Substitutions in a nanobody directed at a YciI family protein

The site on this YciI family protein from Bacteroidota poses a mixed chemical problem. Methionines and other apolar side chains lie among amides and basic residues on a helical surface, and the adjoining loop carries further positive charge. A binder has to cover the apolar groups without leaving their polar neighbours cut off from both water and a bonding partner. All structures and binding outcomes here are computed predictions, with no experiment behind them.

Target sequence: MNEFVLIFRSNGDPHANPSSEQIQERMKWMNTVTAQNKLADSGKRLFGSHATLVESGKKVTAVDDLTTHSYVNGYIVVKTATIEEAIELAKTNPILEMGGSIEVRAVIPPVR

Starting nanobody (VHH) sequence: QVQLQESGGGLVQPGGSLRLSCAASGSLSSNSSMGWYRQAPGKQREQVATIFSDGDLIYADSVKGRFTISRDNAKNTVYLQMNSLKPEDTAVYYCNAIQATRGGKFKISWGQGTQVTVSS

A model of the two together, with the target as the first chain:
Amino acid sequence: MNEFVLIFRSNGDPHANPSSEQIQERMKWMNTVTAQNKLADSGKRLFGSHATLVESGKKVTAVDDLTTHSYVNGYIVVKTATIEEAIELAKTNPILEMGGSIEVRAVIPPVR
Amino acid sequence: QVQLQESGGGLVQPGGSLRLSCAASGSLSSNSSMGWYRQAPGKQREQVATIFSDGDLIYADSVKGRFTISRDNAKNTVYLQMNSLKPEDTAVYYCNAIQATRGGKFKISWGQGTQVTVSS
Repeated sequence: MNEFVLIFRSNGDPHANPSSEQIQERMKWMNTVTAQNKLADSGKRLFGSHATLVESGKKVTAVDDLTTHSYVNGYIVVKTATIEEAIELAKTNPILEMGGSIEVRAVIPPVR
Repeated sequence: QVQLQESGGGLVQPGGSLRLSCAASGSLSSNSSMGWYRQAPGKQREQVATIFSDGDLIYADSVKGRFTISRDNAKNTVYLQMNSLKPEDTAVYYCNAIQATRGGKFKISWGQGTQVTVSS
């Protein structure tokens, strides 16, 4: 089994609370991943607003105005044999029905 | 955090019945699921039954028609009525809860498990 980070991006209002229906759909997806023994880390939810970029030269820039752009709002780590399996899990996530996206990245294994 | 405690496991003959209970202590949000998983020796843990807060149910194909999940929300307790038990139902049964918390994060809790043995 290998680990893959699923990075969630949304394009909705970052201050809006999810509806009861949205929470239930997310929970059923979490149940699916758990039921298949594919959950490695339930991750964190991230605020989509007030993101800050620190760049070369130690420049600090606020990242504003997400009403017209996507923003990262969380991540989860899954464990699957291949990236293709992780992608198939991601395809079933309800964020895609809401116009969001999921970036799938392999986790570099720890040094033995 | 939520603590899950299973009870009701034991030894039973083929064709018999058992009722498992899982009580959640601590704070369990109204937006939660509760359910049962099992792990037989040398096998991966598998979902048996899950009940969601909107009333939706999931059953493994191998238990449909024989097992019934139910939930007492006032007591934060989930039950698994197991009828027509077979030797292949022998496993450790684990209670599971998935709850939504403030900020949209999910927390996943597991019980310690209760043994069910179906044998002559």

Residues are numbered sequentially along each chain, not by an antibody scheme. In the starting model, the binder's CDR3 residues I98 and F106 meet the helical face around target M27. In CDR2, F52 lies against target M27, K28 and N31, while D54 and D56 form salt bridges with target K28. CDR1 reaches target I23 and Q24, and framework residues contact target N31, T34, A35 and N37. Each step is made from, and compared with, the best design so far, called the parent.

Step 1. Bearing N to F at position 31 and F to Y at position 52, the binder is predicted to bind much less strongly. In the parent, binder N31 touches target I23 and hydrogen bonds to target Q24, and binder F52 rests on the helix. The variant cannot be placed reliably, so its contacts are unknown. Both side chains grow and may crowd the interface. The parent is kept.

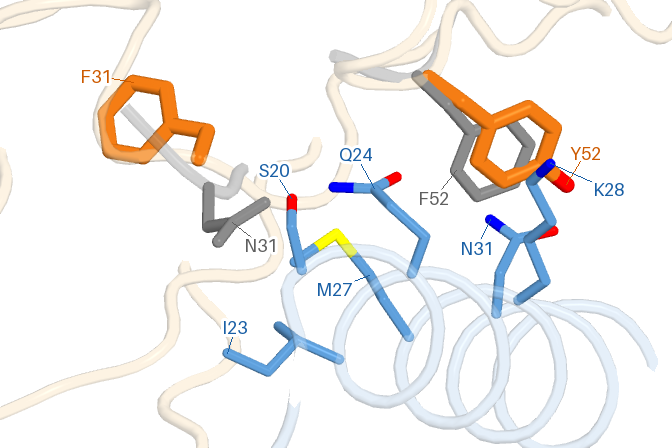
Binder N to F at position 31 and F to Y at position 52, overlaid on the parent's pose, with old side chains gray, new ones orange and target S20, I23, Q24, M27, K28 and N31 blue. Throughout, dashed lines are the polar contacts of just the one model drawn; some don't hold up in repeat predictions, and the text doesn't count them.

Step 2. Upon substitution of S to G at position 53 and F to W at position 106, the complex is predicted to form more readily. Binder G53 uses its backbone to keep the hydrogen bond that serine made to target Q24. Binder W106 covers target R26, M27 and M30, as phenylalanine did. The larger indole may fit the flexible methionines more fully, although neither substitution is tested alone. Both are carried forward.

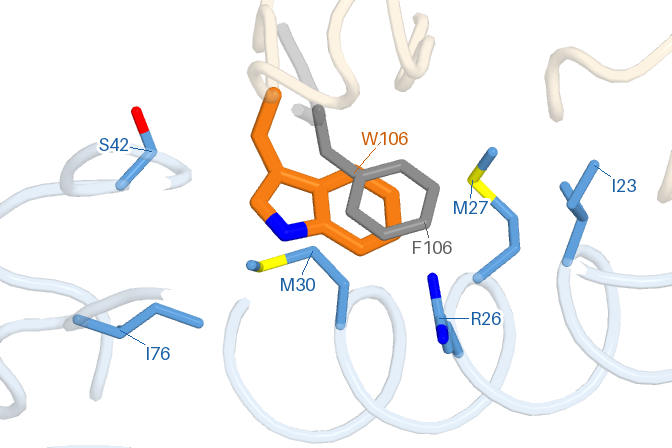
Binder F to W at position 106, with target I23, R26, M27, M30, S42 and I76.

Step 3. In the variant with I to L at position 58 and W to P at position 106, predicted binding is weaker than in the parent. The pose shifts: binder P106 meets target M30, T34 and L39, leaving R26 and M27, and binder residue 58 moves from the edge of target N31 onto Q36. Backbone hydrogen bonds to target Q24 and N37 are lost. Proline is probably a poor replacement for a broad side chain here, and it also constrains the loop. Neither substitution is retained.

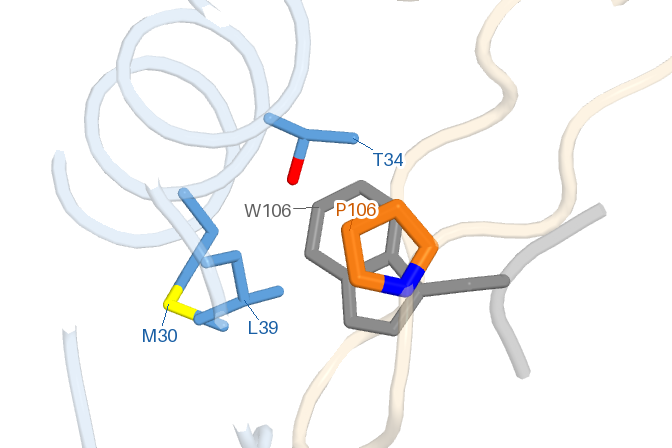
Binder W to P at position 106, with the parent overlaid on the new pose beside target M30, T34 and L39.

Step 4. Benchmarked against the parent, the variant with F to D at position 52 and W to Y at position 106 ranks far lower for predicted binding. Both original rings contact target M27, whereas the variant has no dependable pose. Tyrosine preserves an aromatic ring, so the likelier cause is aspartate, which puts a charge where a phenyl ring covered the helix. The parent stands.

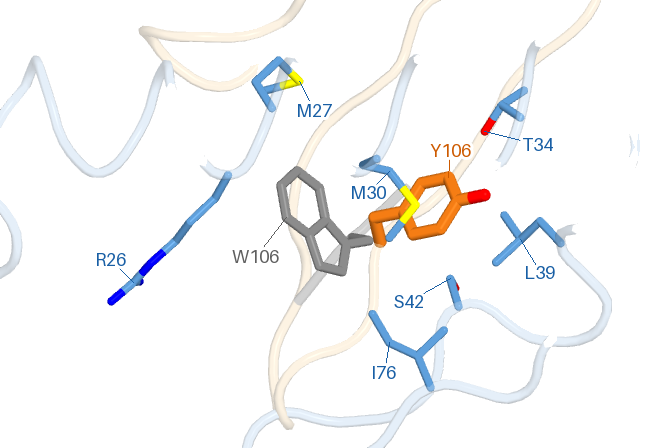
Binder W to Y at position 106, overlaid on the parent's pose among target residues including R26, M27 and M30.

Step 5. After F to L at position 52 and K to D at position 105, predicted binding deteriorates. Binder L52 still touches target K28 and N31 but no longer reaches M27. Binder D105 removes a positive charge from beside target K44 and hydrogen bonds to the backbone of target R45. That exchange looks favorable, which suggests that the reduced packing at position 52 outweighs it. The variant is set aside.

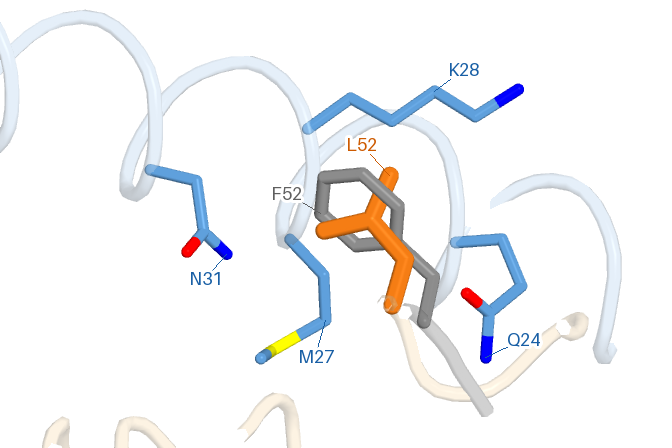
Binder F to L at position 52, with target Q24, M27, K28 and N31.

Step 6. With I to Q at position 58 and Q to I at position 99, the binder is expected to bind much less strongly. Binder Q58 turns a glancing contact with target N31 into a hydrogen bond, and binder residue 99 only grazes target M27 in either form. These contacts do not explain so large a decline. The parent is unchanged.

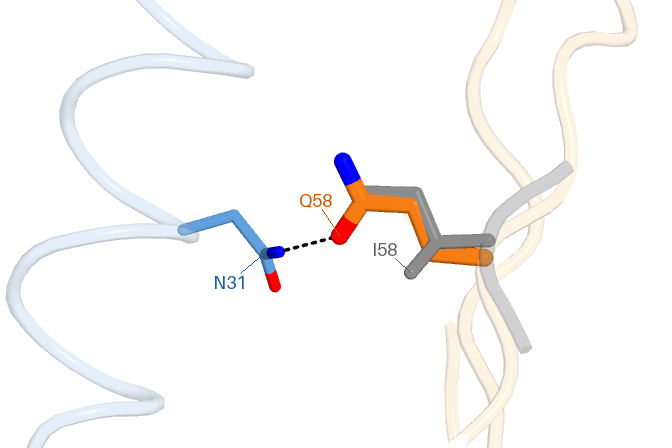
Binder I to Q at position 58, with target N31.

Step 7. Upon substitution of A to P at position 100 and K to R at position 105, the complex is predicted to form less readily. Binder P100 settles against target I23 and M27, where alanine made little contact, and binder R105 keeps a positive charge near target K44. The added packing brings no net benefit, possibly because proline restricts the CDR3 backbone. Both substitutions are dropped.

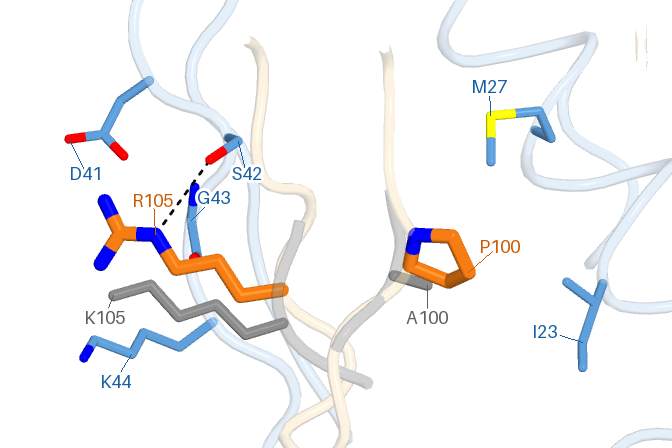
Binder A to P at position 100 and K to R at position 105, with target residues including I23, M27 and K44.

Step 8. In the variant with F to Y at position 52 and I to T at position 98, modelled binding is far weaker than in the parent. Both new residues hydrogen bond to target N31. However, binder T98 loses the contact that isoleucine made with target M30, and binder I108 leaves target L39. The polar bonds may not repay the lost packing and the cost of taking hydroxyl groups out of water. The parent is kept.

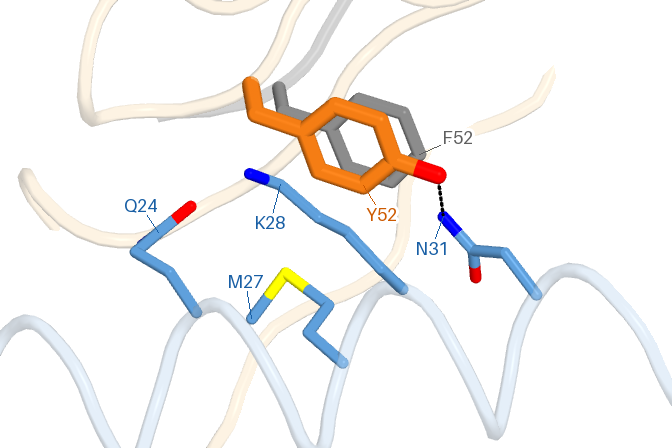
Binder F to Y at position 52, with target Q24, M27, K28 and N31.

Step 9. Compared with the parent, the variant with G to H at position 53 and I to Y at position 98 ranks far lower for predicted binding. In the parent, the backbone of binder G53 bonds to target Q24, and binder I98 fits against target M27, M30 and N31. No reliable pose emerges for the variant, plausibly because one or both positions lack room for a ring. Neither substitution is retained.

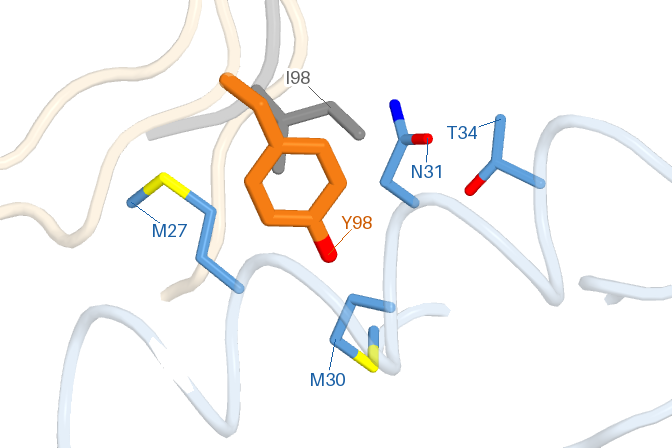
Binder I to Y at position 98, with target M27, M30, N31 and T34.

Step 10. After I to F at position 98 and I to S at position 108, predicted binding deteriorates sharply. The model again fails to settle on a pose. A second aromatic residue at binder position 98 strengthens the suspicion of a size limit, but serine also removes the apolar side chain with which binder I108 met target M30 and L39. The parent stands.

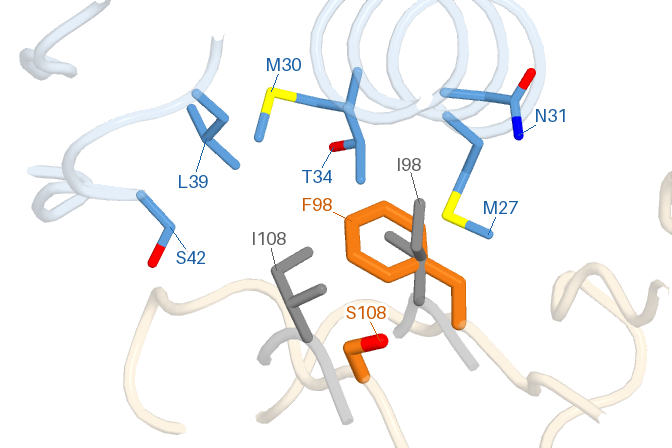
Binder I to F at position 98 and I to S at position 108, with target residues including M27, M30, N31 and L39.

Step 11. Bearing G to D at position 104 and W to F at position 106, the binder is predicted to bind with about the same strength. Binder D104 forms a salt bridge with target R45, which glycine scarcely reached, and binder F106 keeps the contacts with target R26, M27 and M30. The new charge pair may offset the smaller ring, or both effects may be minor. The parent is not replaced.

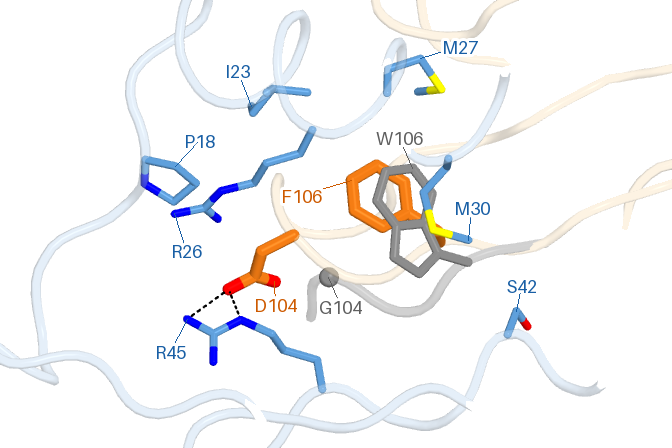
Binder G to D at position 104 and W to F at position 106, with target residues including R26, M27, M30 and R45.

Step 12. Upon substitution of D to S at position 54 and K to Y at position 105, the complex is expected to form less readily. Binder S54 stays on target Q24 but gives up the salt bridge to target K28. Binder Y105 replaces the like-charge pairing at target K44 with packing and a hydrogen bond. Since that appears helpful, the lost salt bridge is the more plausible cause. The variant is set aside.

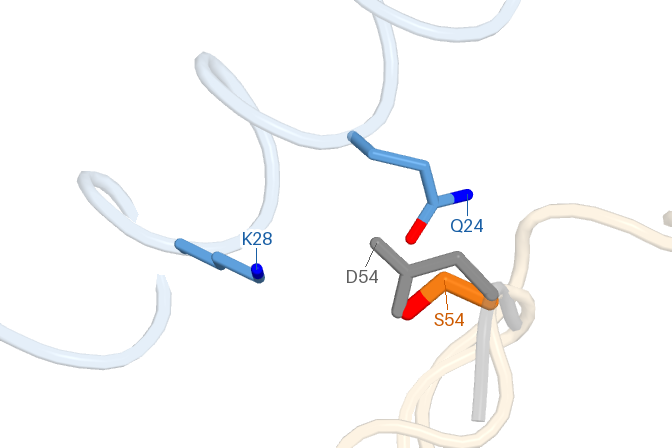
Binder D to S at position 54, with target Q24 and K28.

Step 13. In the variant with I to Q at position 98 and W to L at position 106, computed binding is about as strong as in the parent. Binder Q98 still lies against target M27 and M30 and adds a hydrogen bond to the M27 backbone. Binder L106, like tryptophan, contacts target R26, M27 and M30. In this combination, a flexible polar residue is tolerated at position 98 and an aliphatic one at 106, perhaps because the methionines stay covered. The parent is kept.

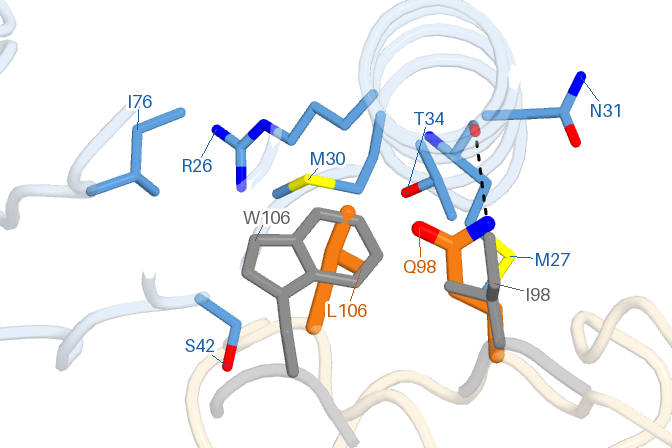
Binder I to Q at position 98 and W to L at position 106, with target residues including R26, M27, M30 and N31.

Step 14. Benchmarked against the parent, the variant with N to E at position 31 and K to N at position 105 ranks higher for predicted binding. Binder E31 preserves the contact with target I23 and the backbone hydrogen bond to target Q24. Binder N105 removes the like charge near target K44 and bonds to the backbone of target R45. Both substitutions make the binder less positive, which may suit this basic site, and both are carried forward.

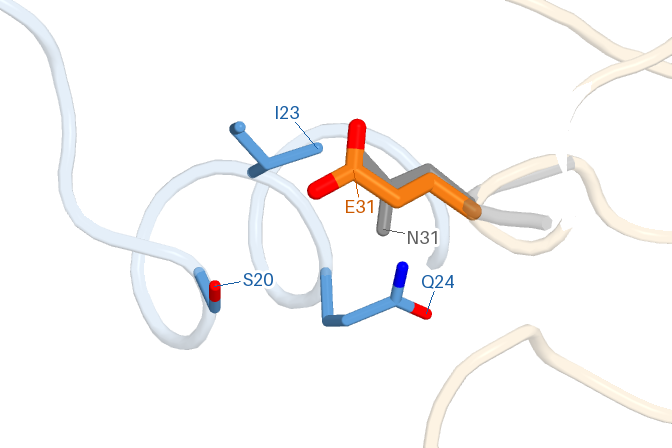
Binder N to E at position 31, with target S20, I23 and Q24.

Step 15. After F to Y at position 52 and I to L at position 108, predicted binding deteriorates greatly. Binder Y52 retains target M27, K28 and N31, and binder L108 retains target L39. Target N31 exchanges its hydrogen bond with binder Q47 for one with binder S33. These modest changes hardly explain the decline, but every Y52 variant so far fares much worse, which casts suspicion on the added hydroxyl. Neither substitution is retained.

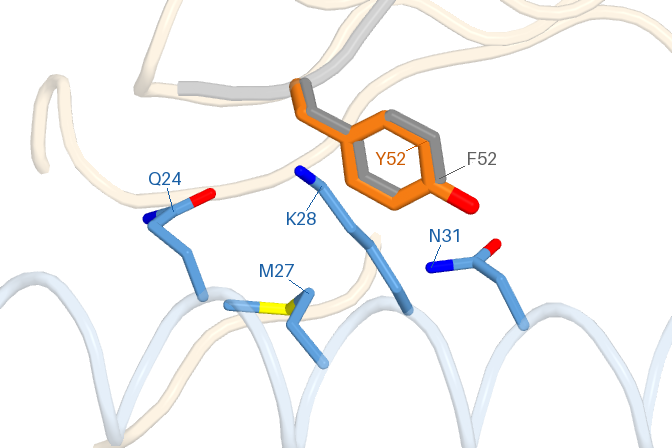
Binder F to Y at position 52, with target Q24, M27, K28 and N31.

Step 16. Bearing Q to D at position 99 and A to L at position 100, the binder is predicted to bind more strongly. Binder L100 rests on target M27, which alanine only brushed, while binder residue 99 stays peripheral. Binder E31 gains contacts with target S20 and Q24, and binder W106 reaches target S42. In exchange, binder S33 and F52 leave target M27, and binder G53 loses its bond to target Q24. The gain may come from leucine covering the methionine, from the added negative charge, or from both. The pair is carried forward.

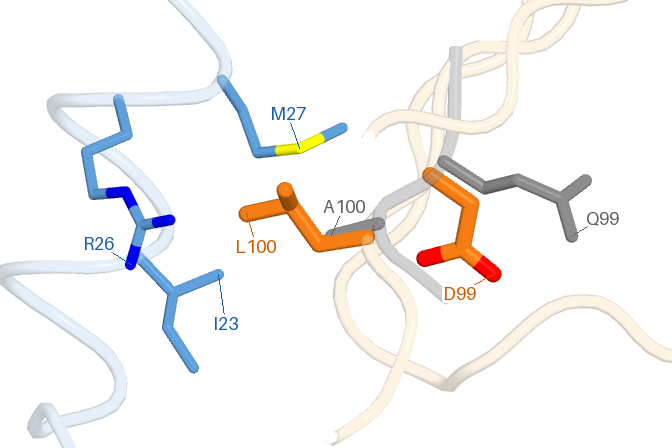
Binder Q to D at position 99 and A to L at position 100, with target I23, R26 and M27.

The best design overall combines steps 2, 14 and 16, and so carries E31, G53, D99, L100, N105 and W106. It ranks far above the starting nanobody for predicted binding, and its interface is modelled with confidence.

Final sequence: QVQLQESGGGLVQPGGSLRLSCAASGSLSSESSMGWYRQAPGKQREQVATIFGDGDLIYADSVKGRFTISRDNAKNTVYLQMNSLKPEDTAVYYCNAIDLTRGGNWKISWGQGTQVTVSS

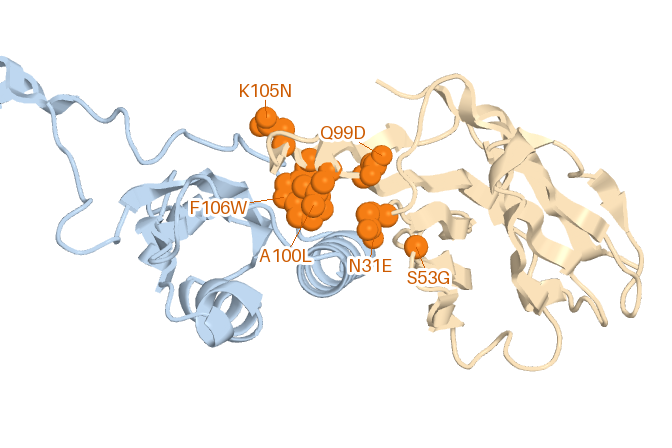
The whole final complex, with the target pale blue, the binder pale orange and side chains that differ from the start as orange spheres.

The predictions favor a binder that covers the target's methionines and complements the positive charge around them, although preferences at single positions remain inferences because substitutions always come in pairs. Binder I98, L100, W106 and I108 together cover target M27 and M30. Position 98 suits a medium-sized, nonaromatic side chain, and position 106 a sizeable apolar one. Binder F52 is best left as phenylalanine, with acidic D54 and D56 facing target K28. At the edges, the favored design places E31 by target S20 and Q24 and neutral N105 by the backbone of target R45, while its framework residues Y37, R45, Q47 and W110 hold target N31, T34, A35 and N37. The predictions argue against tyrosine or aspartate at binder position 52, aromatic rings at 31, 53 or 98, proline at 100 or 106, loss of the acid at 54, and a positive charge beside target K44. They also give little support for trading apolar packing for extra hydrogen bonds.